# Refining a minibinder against an ascorbate-specific EIIA protein

The target is the ascorbate-specific PTS system EIIA component from Lacticaseibacillus zeae.

Target sequence: MLGELVTPEMVQLTDRKMNWKEAIRFAAQPLKNFGFIESRYIDAMIEEVEQYGAFIHIGKGIAMPHARPEDGALKVGISILKVANPVLLLGQKEHAVTFFICLSAIDDTTHLKVLAELATFLSDEPSLNRLLAAKSKDEIISLLSRGGD

Starting binder sequence: MSKEQKELLKELLKLLKELAKKDPDSYAFIIFDIRDFAENFDLEAAKEKGEEYLKEGQTEEDVEEYADFVIEILEQ

Predicted complex (target, then binder):
């Protein structure tokens, strides 16, 4: 499933310095541009972090912004942003992030399947380390398509 | 909740426990998503406990306890 969702237009690498709100908007922009989410979905992602803290930090400097399907998810999709300059979620040093995986899921079954695949991938230390070290769109896509080989 | 959804959620909760051991600072995303599912699948006890964890900060042991709690609900 992950390999089907990750396309070149959904992957970005940048050396821009951004605060965490800017980074979430930047990371989610391909999903909005290609009609996978409405702009209010991005607003919902930010509001949830403001309300509940940096829960989207899933470890090792990876954040997974997402919101509820009813907040404006139109199609199942993933966008990825790797930043050269770490982003501090909520300005907090313990939540320094270099990798964003934005998820759009239109129903709960699809949402659970994507989360389980991501968690499985991230729980495999060699695959995780290769993803964090990736330096190009093609490398990121290849790693996620092959389950981290 | 369908049988497929229950099995997927159990799998995810087992992975949460594994992830919490490797990176204890990063336990909350599955709890947050279970909160979303609680609105749709009558998991009110799991939603309430998950919101408590998200607001108060928790240890690796607390994350394991939460995951086991939700798994127990799903296995009845």
């Amino acid at each position: 499933m992950l390999g089907e969702l990750v396309t070149p237009e959904m992957v970005q690498l940048t050396d821009r310095k951004m605060n965490w709100k800017e980074a979430i908007r930047f990371a989610a922009q391909p999903l909005k541009n290609f009609g996978f989410i409405e702009s209010r979905y991005i607003d919902a992602m930010i509001e949830e972090v403001e309300q509940y803290g940096a829960f989207i930090h899933i470890g090792k400097g990876i954040a997974m912004p997402h919101a509820r399907p009813e907040d404006g998810a139109l199609k199942v999709g993933i966008s990825i942003l790797k930043v050269a300059n770490p982003v501090l979620l909520l300005g907090q040093k313990e939540h320094a992030v270099t990798f964003f995986i934005c998820l759009s899921a239109i129903d709960d079954t699809t949402h659970l399947k994507v989360l389980a695949e991501l968690a499985t991938f991230l729980s495999d230390e060699p695959s995780l380390n290769r993803l964090l070290a990736a330096k190009s769109k093609d490398e990121i896509i290849s790693l996620l398509s092959r389950g981290g080989d | 909740m369908s049988k497929e959804q229950k099995e997927l959620l159990k799998e995810l909760l087992k992975l949460l426990k594994e992830l919490a051991k490797k990176d204890p600072d990063s336990y909350a995303f599955i709890i947050f998503d279970i909160r979303d599912f609680a609105e749709n699948f009558d998991l009110e006890a799991a939603k309430e406990k998950g919101e408590e964890y998200l607001k108060e900060g928790q240890t690796e042991e607390d994350v394991e306890e939460y995951a086991d709690f939700v798994i127990e609900i799903l296995e009845q």

All structures and outcomes here are computed, so each verdict describes a predicted interface that no experiment has tested.

## 1. D25I

What happens when D25I replaces an acid in the binder's second helix with a branched hydrophobic residue?

Result: The variant is inferior by the score, so the starting binder remains the working design. Binder D25 has no consistent partner on the target, yet with isoleucine the binder cannot be placed reliably. The contacts do not explain why.

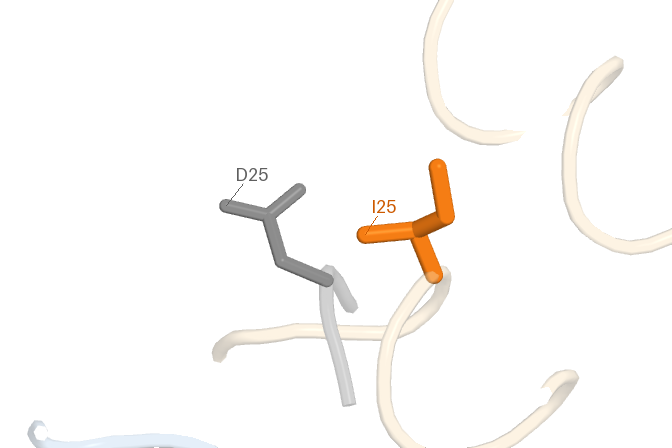
D25I, with the old side chain gray and the new one orange; target residues, blue in close-ups, are too distant to appear here. Each close-up shows one of several predicted models, with close polar atoms joined by dashes; the description keeps to bonds found in a majority of the models.

## 2. Q5Y+D25N+E51R

How does the binder fare with Q5Y+D25N+E51R, in its first, second and third helices respectively?

Result: The modelled interface deteriorates, and the mutations are dropped. Binder Q5 hydrogen-bonds to target T109 and lies against T109 and L112, whereas the variant has no convincing bound arrangement. A rigid tyrosine may be unable to reproduce glutamine's bond, although either of the other mutations could share the blame.

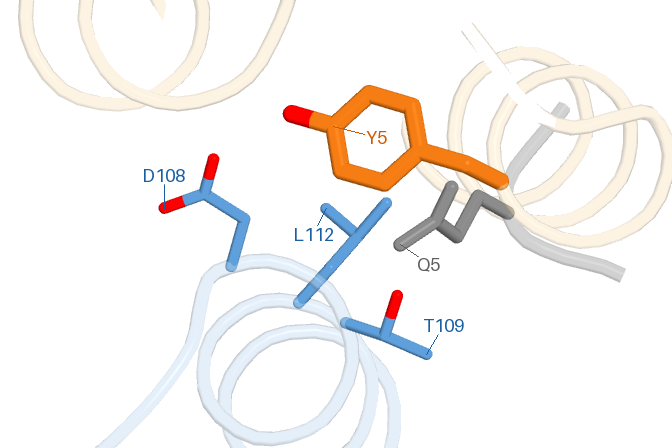
Q5Y with target D108, T109 and L112.

## 3. D36E

Does it matter if D36E lengthens an acidic side chain in the binder's second helix?

Result: Predicted binding is about the same, and D36 stays. The aspartate forms a salt bridge with target R68, while glutamate loses that pairing and approaches the negatively charged target E48. New packing of binder L15 on target A116, and binder F37 on target L115, may offset the poorer charge match.

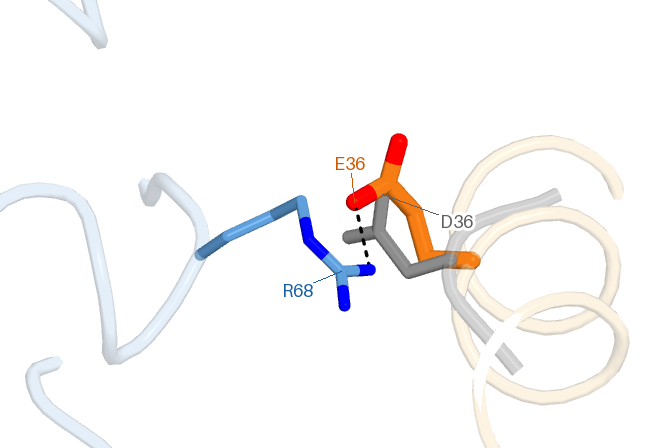
D36E with target R68.

## 4. L15M+A28L+F41M

What comes of L15M+A28L+F41M, which exchanges hydrophobic residues across the binder's first two helices?

Result: The variant is roughly level by the score and is not adopted. Binder M15 keeps leucine's contact with target T120 but trades A119 for A116. Binder L28 rests on target F55, which alanine only grazes, and binder M41 reaches target L112 as well as D108. Meanwhile, binder Q5 stops packing against target T109. Together, these shifts bring no clear gain.

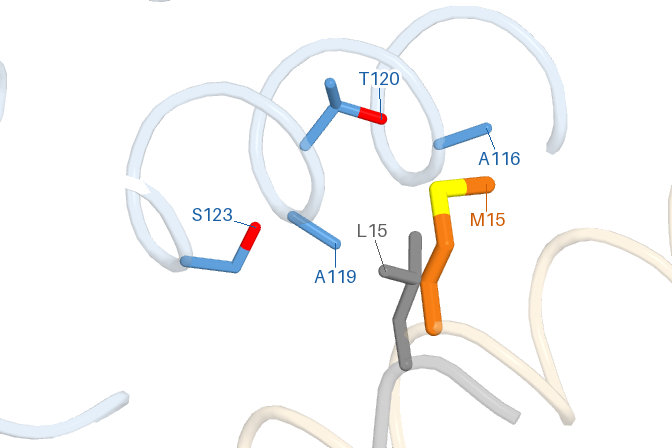
L15M with target A116, A119, T120 and S123.

## 5. N40D

What is the effect of N40D, which turns an amide into an acid in the binder's second helix?

Result: The mutation is predicted to strengthen binding and enters the working design. Binder N40 hydrogen-bonds to target D108, whereas D40 sits against that residue without the bond, bringing negative charges together. Such a pairing would ordinarily be unfavorable, so these contacts do not account for the gain.

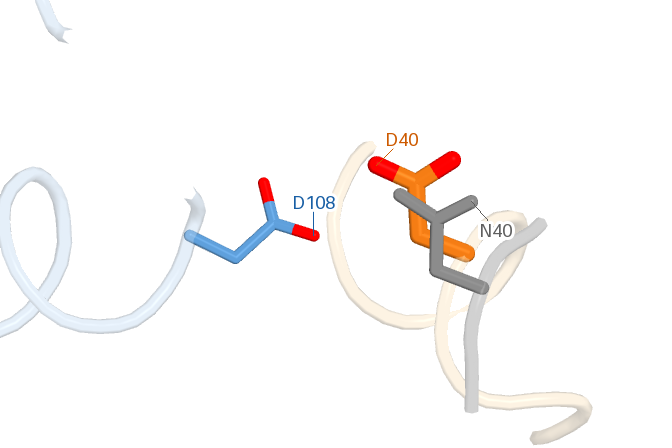
N40D with target D108.

## 6. L15F

How does the complex respond when L15F puts an aromatic ring in the binder's first helix?

Result: The modelled interaction gets weaker, and L15 is retained. Leucine lies against target A116 and A119, but with phenylalanine the binder's position becomes uncertain. The larger, stiffer ring may fit poorly against this stretch of target helix.

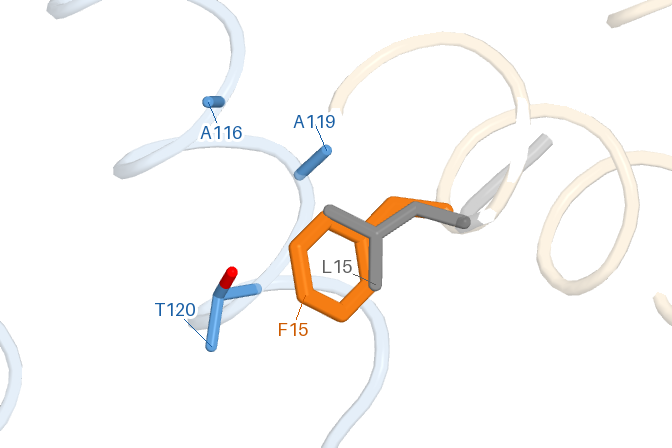
L15F with target A116, A119 and T120.

## 7. E4V

What follows from E4V, which swaps glutamate for valine near the start of the binder's first helix?

Result: E4V is predicted to destabilize the complex and is set aside. Binder E4 forms a salt bridge with target K113, which a short, uncharged valine cannot supply. No dependable binding mode emerges for the variant, suggesting that the charge pair helps position this end of the helix.

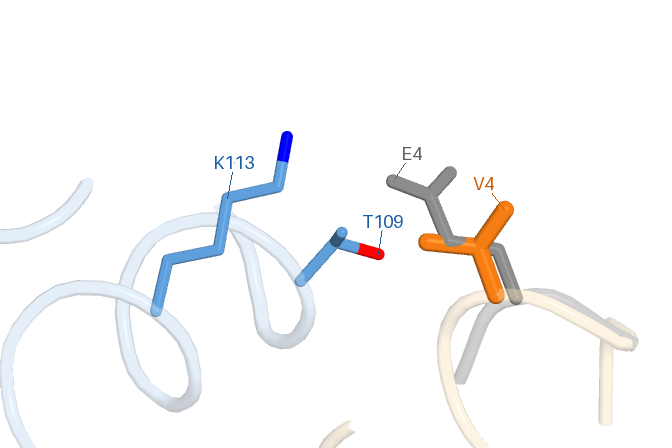
E4V with target T109 and K113.

## 8. L12G+E39R+D40N

What does L12G+E39R+D40N do, placing glycine in the binder's first helix and changing charges in its second?

Result: This combination is inferior by the score, leaving the working design unchanged. Beforehand, binder L12 packs against target L115 and A116, binder E39 grazes target R68, and binder D40 adjoins target D108. The variant's contacts cannot be assigned with confidence. Glycine removes a hydrophobic side chain and tends to loosen helices, arginine could repel R68, and D40N reverses an earlier gain. Any of these might contribute.

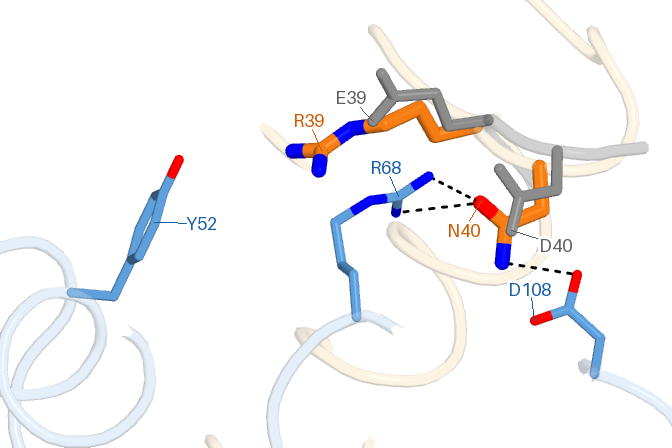
D40N and E39R with target Y52, R68 and D108.

## 9. L19V+F32N+F37H

How does L19V+F32N+F37H play out, shortening a leucine in the binder's first helix and making two second-helix positions polar?

Result: The modelled interface deteriorates sharply, and none of the mutations is kept. Binder F32 lies against target E48, Y52 and F55, while binder F37 covers target D108, H111, L112 and L115. Binder L19 only brushes target L122 and S123. The variant has no reliable docking geometry. Losing the phenylalanines' broad nonpolar surfaces is a plausible cause, though the mutations are not tested separately.

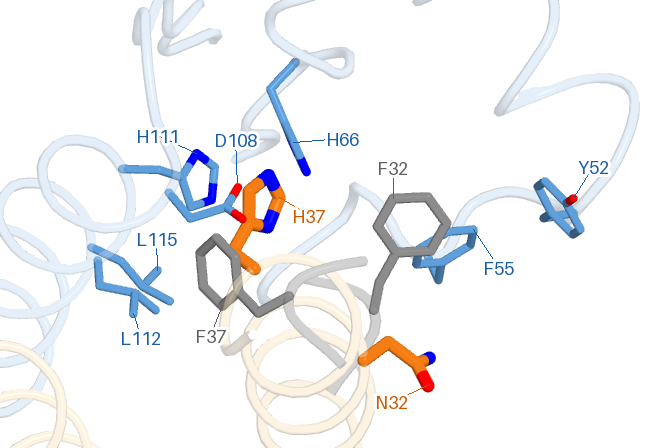
F37H and F32N with target Y52, F55, H66, D108, H111, L112 and L115.

## 10. D23Y

What happens when D23Y places tyrosine in the loop between the binder's first two helices?

Result: The modelled interaction gets much stronger, and Y23 joins the working design. Aspartate scarcely reaches target K60. Tyrosine packs against target K60, L122 and L128 and hydrogen-bonds to the backbone of L122. Its ring and hydroxyl probably suit this site by covering nonpolar surface while satisfying a polar backbone group. Elsewhere, binder K22 gains packing on target S123, and binder L15 loses target A119.

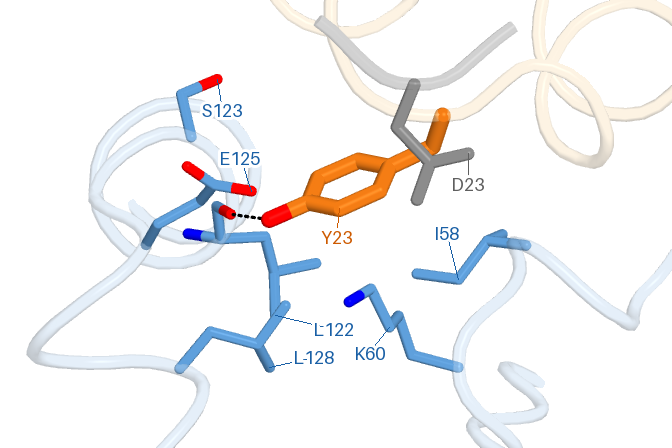
D23Y with target I58, K60, L122, S123, E125 and L128.

## 11. D33N

Does D33N, which removes a charge from the binder's second helix, make a difference?

Result: The modelled interaction is essentially as strong as before, so D33 remains. Both side chains hydrogen-bond to target H66, suggesting that this bond does not require a negative charge. Binder N33 and F29 also gain contact with target L115, and binder K22 bonds to the backbone of target S123, without a clear net benefit.

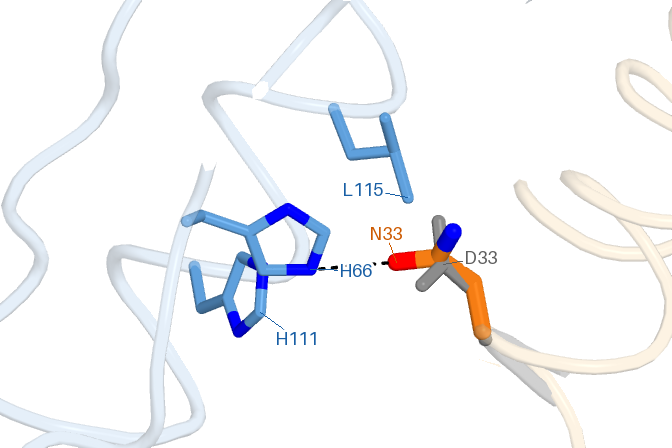
D33N with target H66, H111 and L115.

## 12. L8V

What is the effect of L8V, which shortens a hydrophobic side chain in the binder's first helix?

Result: The mutation is predicted to weaken binding greatly and is discarded. Valine touches target L112 and K113 just as leucine does, and binder K22 gains a hydrogen bond to the backbone of target S123. The contacts therefore leave the large loss unexplained. Valine's shorter reach and lower preference for helices are possible reasons.

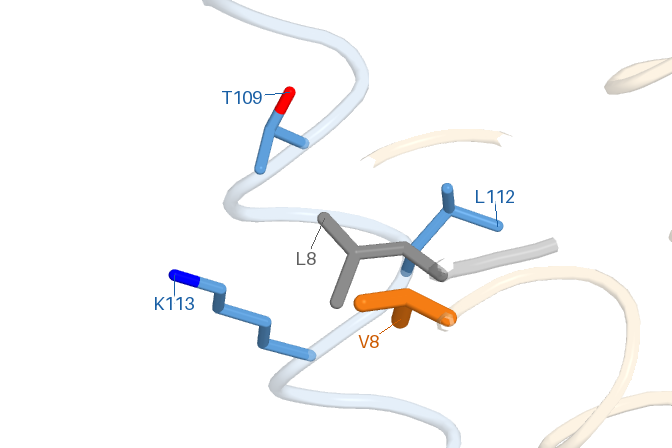
L8V with target T109, L112 and K113.

## 13. L19I

How does the binder fare when L19I moves a side-chain branch closer to the backbone of its first helix?

Result: The modelled interface deteriorates, so leucine stays. In the working design, binder L19 now rests on target L122, whereas isoleucine only skims target A119, L122 and S123. Binder Y23 also loses its packing on L122. Looser coverage there may outweigh the contacts gained by binder L15 with target A119 and binder K22 with target S123.

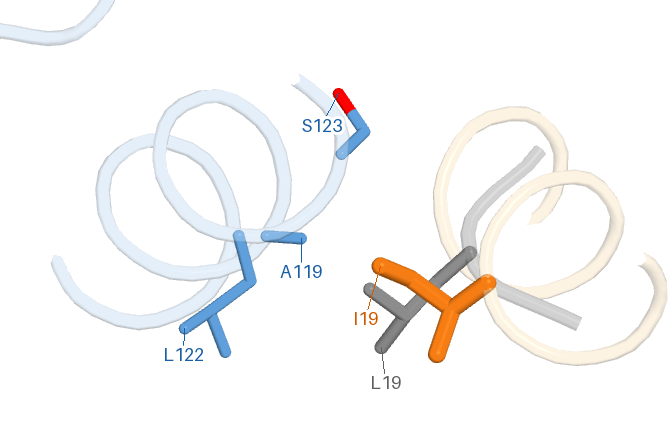
L19I with target A119, L122 and S123.

## 14. D25F

What comes of D25F, which exchanges an acid for an aromatic residue early in the binder's second helix?

Result: By the score, the variant is far inferior, and D25 is kept. Aspartate by now lies against target G59, while phenylalanine meets target H57, E94 and H95 instead. Binder K22 also gains a bond to the backbone of target S123. Since isoleucine fares poorly here too, the position may prefer a small acid to a hydrophobic group. Aspartate also generally suits the beginning of a helix.

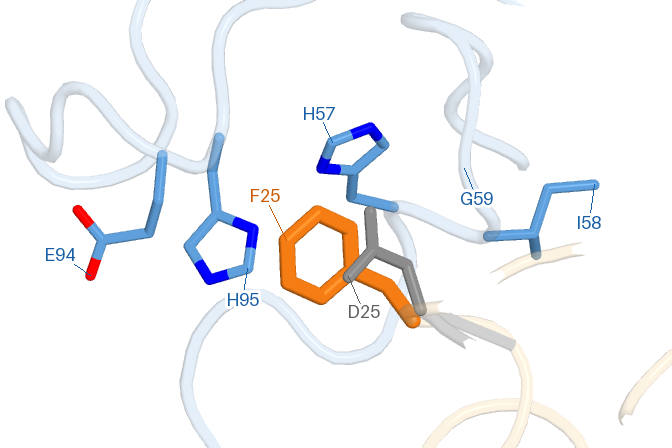
D25F with target H57, I58, G59, E94 and H95.

## 15. K22L+D33E+E39K

What does K22L+D33E+E39K do, removing a charge from the binder's first helix while lengthening one acid and reversing another's charge in its second?

Result: The combination is predicted to stabilize the complex, and all three mutations pass into the working design. Binder L22 packs against target S123, as lysine does. Binder E33 preserves the hydrogen bond to target H66 and adds contact with target L115. H66 also gains packing from binder F32 and a hydrogen bond from binder D36.

Against this, binder K39 replaces a salt bridge to target R68 with a nearby positive charge, and binder Y23 loses packing on target L122. Fuller engagement of H66 may outweigh those costs, but no single mutation can be credited.

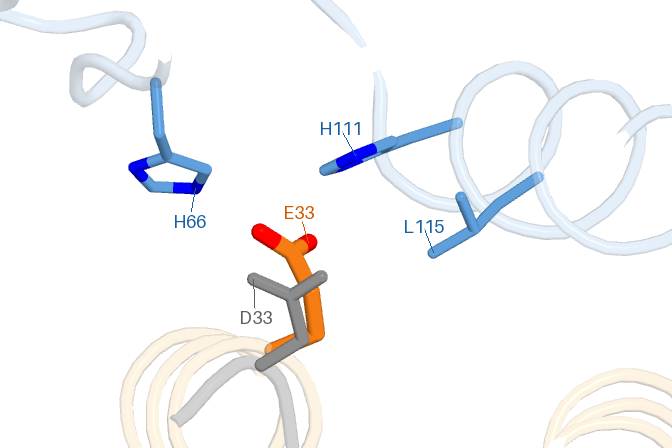
D33E with target H66, H111 and L115.

## 16. L9I

Does it matter if L9I replaces a leucine in the binder's first helix with its isomer?

Result: The modelled interaction gets much weaker, and L9 stays. Either residue touches target L112. Binder F32 and D36 lose their recently gained interactions with target H66, while binder L12, F29 and E33 gain contacts with target L112, H66 and H111, respectively. Branching next to the backbone may shift how the helices sit, but these mixed changes do not clearly explain so large a loss.

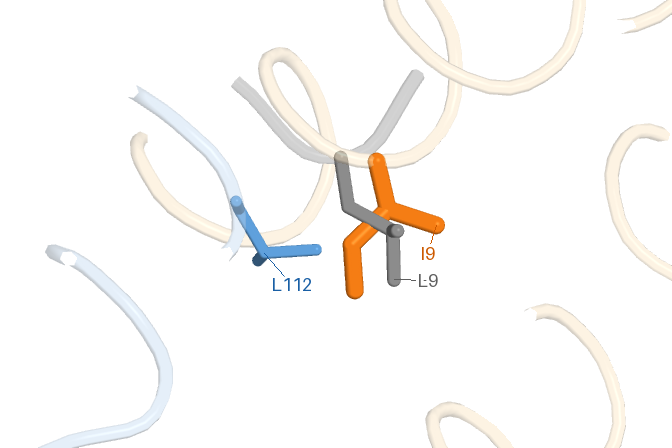
L9I with target L112.

## 17. L16K

How does the complex respond when L16K introduces a positive charge into the binder's first helix?

Result: L16K is predicted to destabilize the complex severely and is not carried forward. Binder L16 makes only glancing contact with target A119, yet the lysine variant cannot be confidently positioned. The leucine may mainly support the binder's own hydrophobic core, where a charge would be costly.

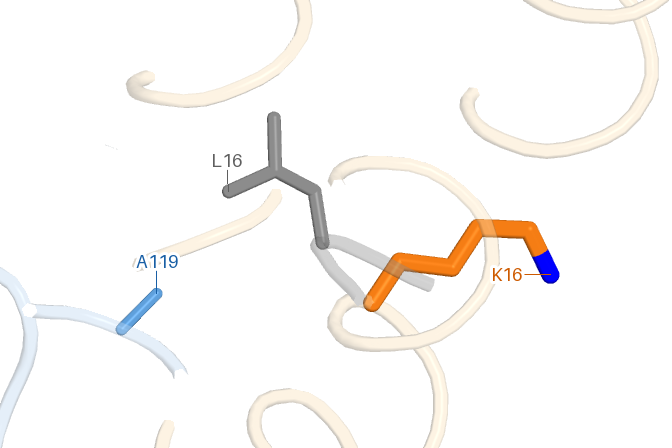
L16K with target A119.

## 18. L15E

What follows when L15E makes a hydrophobic position in the binder's first helix acidic?

Result: The mutation is predicted to weaken binding, so L15 remains. Glutamate exchanges leucine's packing on target A116 for a hydrogen bond to target T120. Farther away, binder F32 loses contact with target E48 and H66, and binder D36 loses its bond to H66. The new polar interaction apparently does not repay these losses.

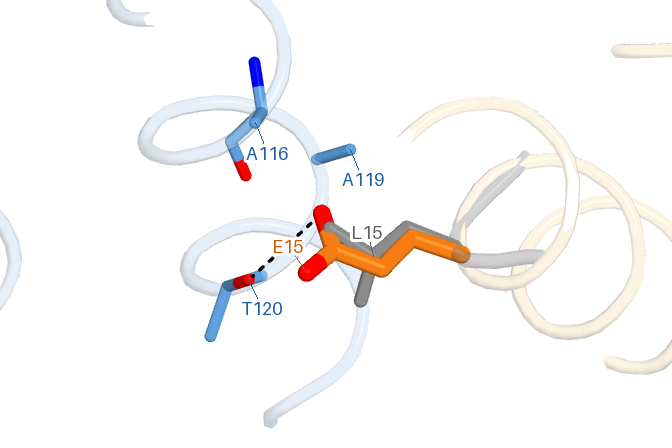
L15E with target A116, A119 and T120.

## 19. F32Y

What happens when F32Y adds a hydroxyl to an aromatic ring in the binder's second helix?

Result: Predicted binding hardly changes, and the working design keeps F32. Both rings lie against target Y52 and F55. Tyrosine hydrogen-bonds to target E48 in place of phenylalanine's packing on E48 and H66, which appears to be an even trade.

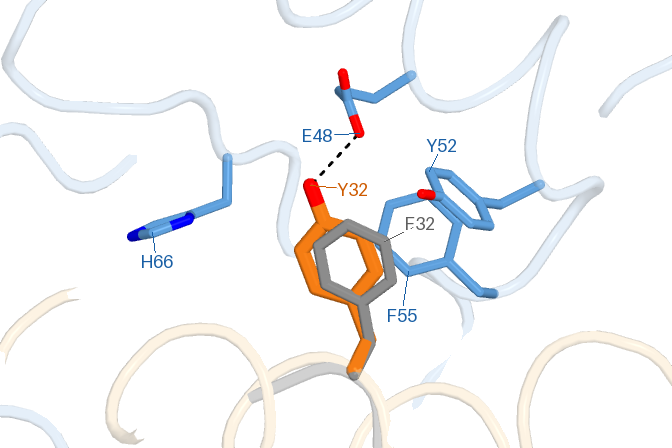
F32Y with target E48, Y52, F55 and H66.

## Which design comes out best?

The working design from variant 15, carrying K22L+D23Y+D33E+E39K+N40D, is best overall. It is far superior to the starting binder by the score, and its interface is predicted with confidence.

Final binder sequence: MSKEQKELLKELLKLLKELAKLYPDSYAFIIFEIRDFAKDFDLEAAKEKGEEYLKEGQTEEDVEEYADFVIEILEQ

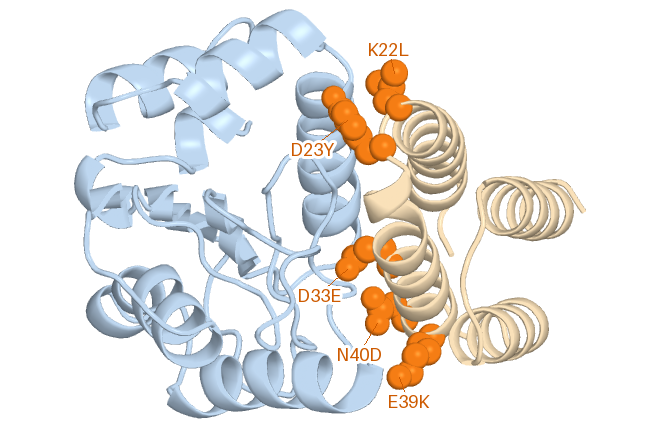
The whole final complex, with the target pale blue, the binder pale orange and the side chains that differ from the start as orange spheres.

## What does this target want from a binder?

Along the binder's first helix, the predictions favor an acid at position 4 to pair with target K113, and leucines at 8, 9, 12, 15 and 19 facing the target from L112 to L122. In the binder's loop, they favor tyrosine at 23, the only single mutation to bring a large gain. In the final model it packs against target K60 and L128 and bonds to the backbone of L122.

On the second helix, the favored design combines aromatic and polar contacts. Binder F29 covers target I58 and M64, binder F37 covers target H111, L112 and L115, and either phenylalanine or tyrosine at binder position 32 suits target Y52 and F55. Binder position 33 supplies a hydrogen bond to target H66, whether as an acid or an amide. Binder D36 and D40 both end up in salt bridges with target R68, which may help explain the preference for an acid at 40.

The predictions argue against valine at binder position 8, isoleucine at 9 or 19, lysine at 16, an aromatic or acidic residue at 15, and hydrophobic residues at 4 or 25. They also disfavor the combination that makes both 32 and 37 polar. Because several inferior variants keep or even add contacts, the predictions favor preserving the shape of the leucine-rich face and gaining new interface from the neighboring loop.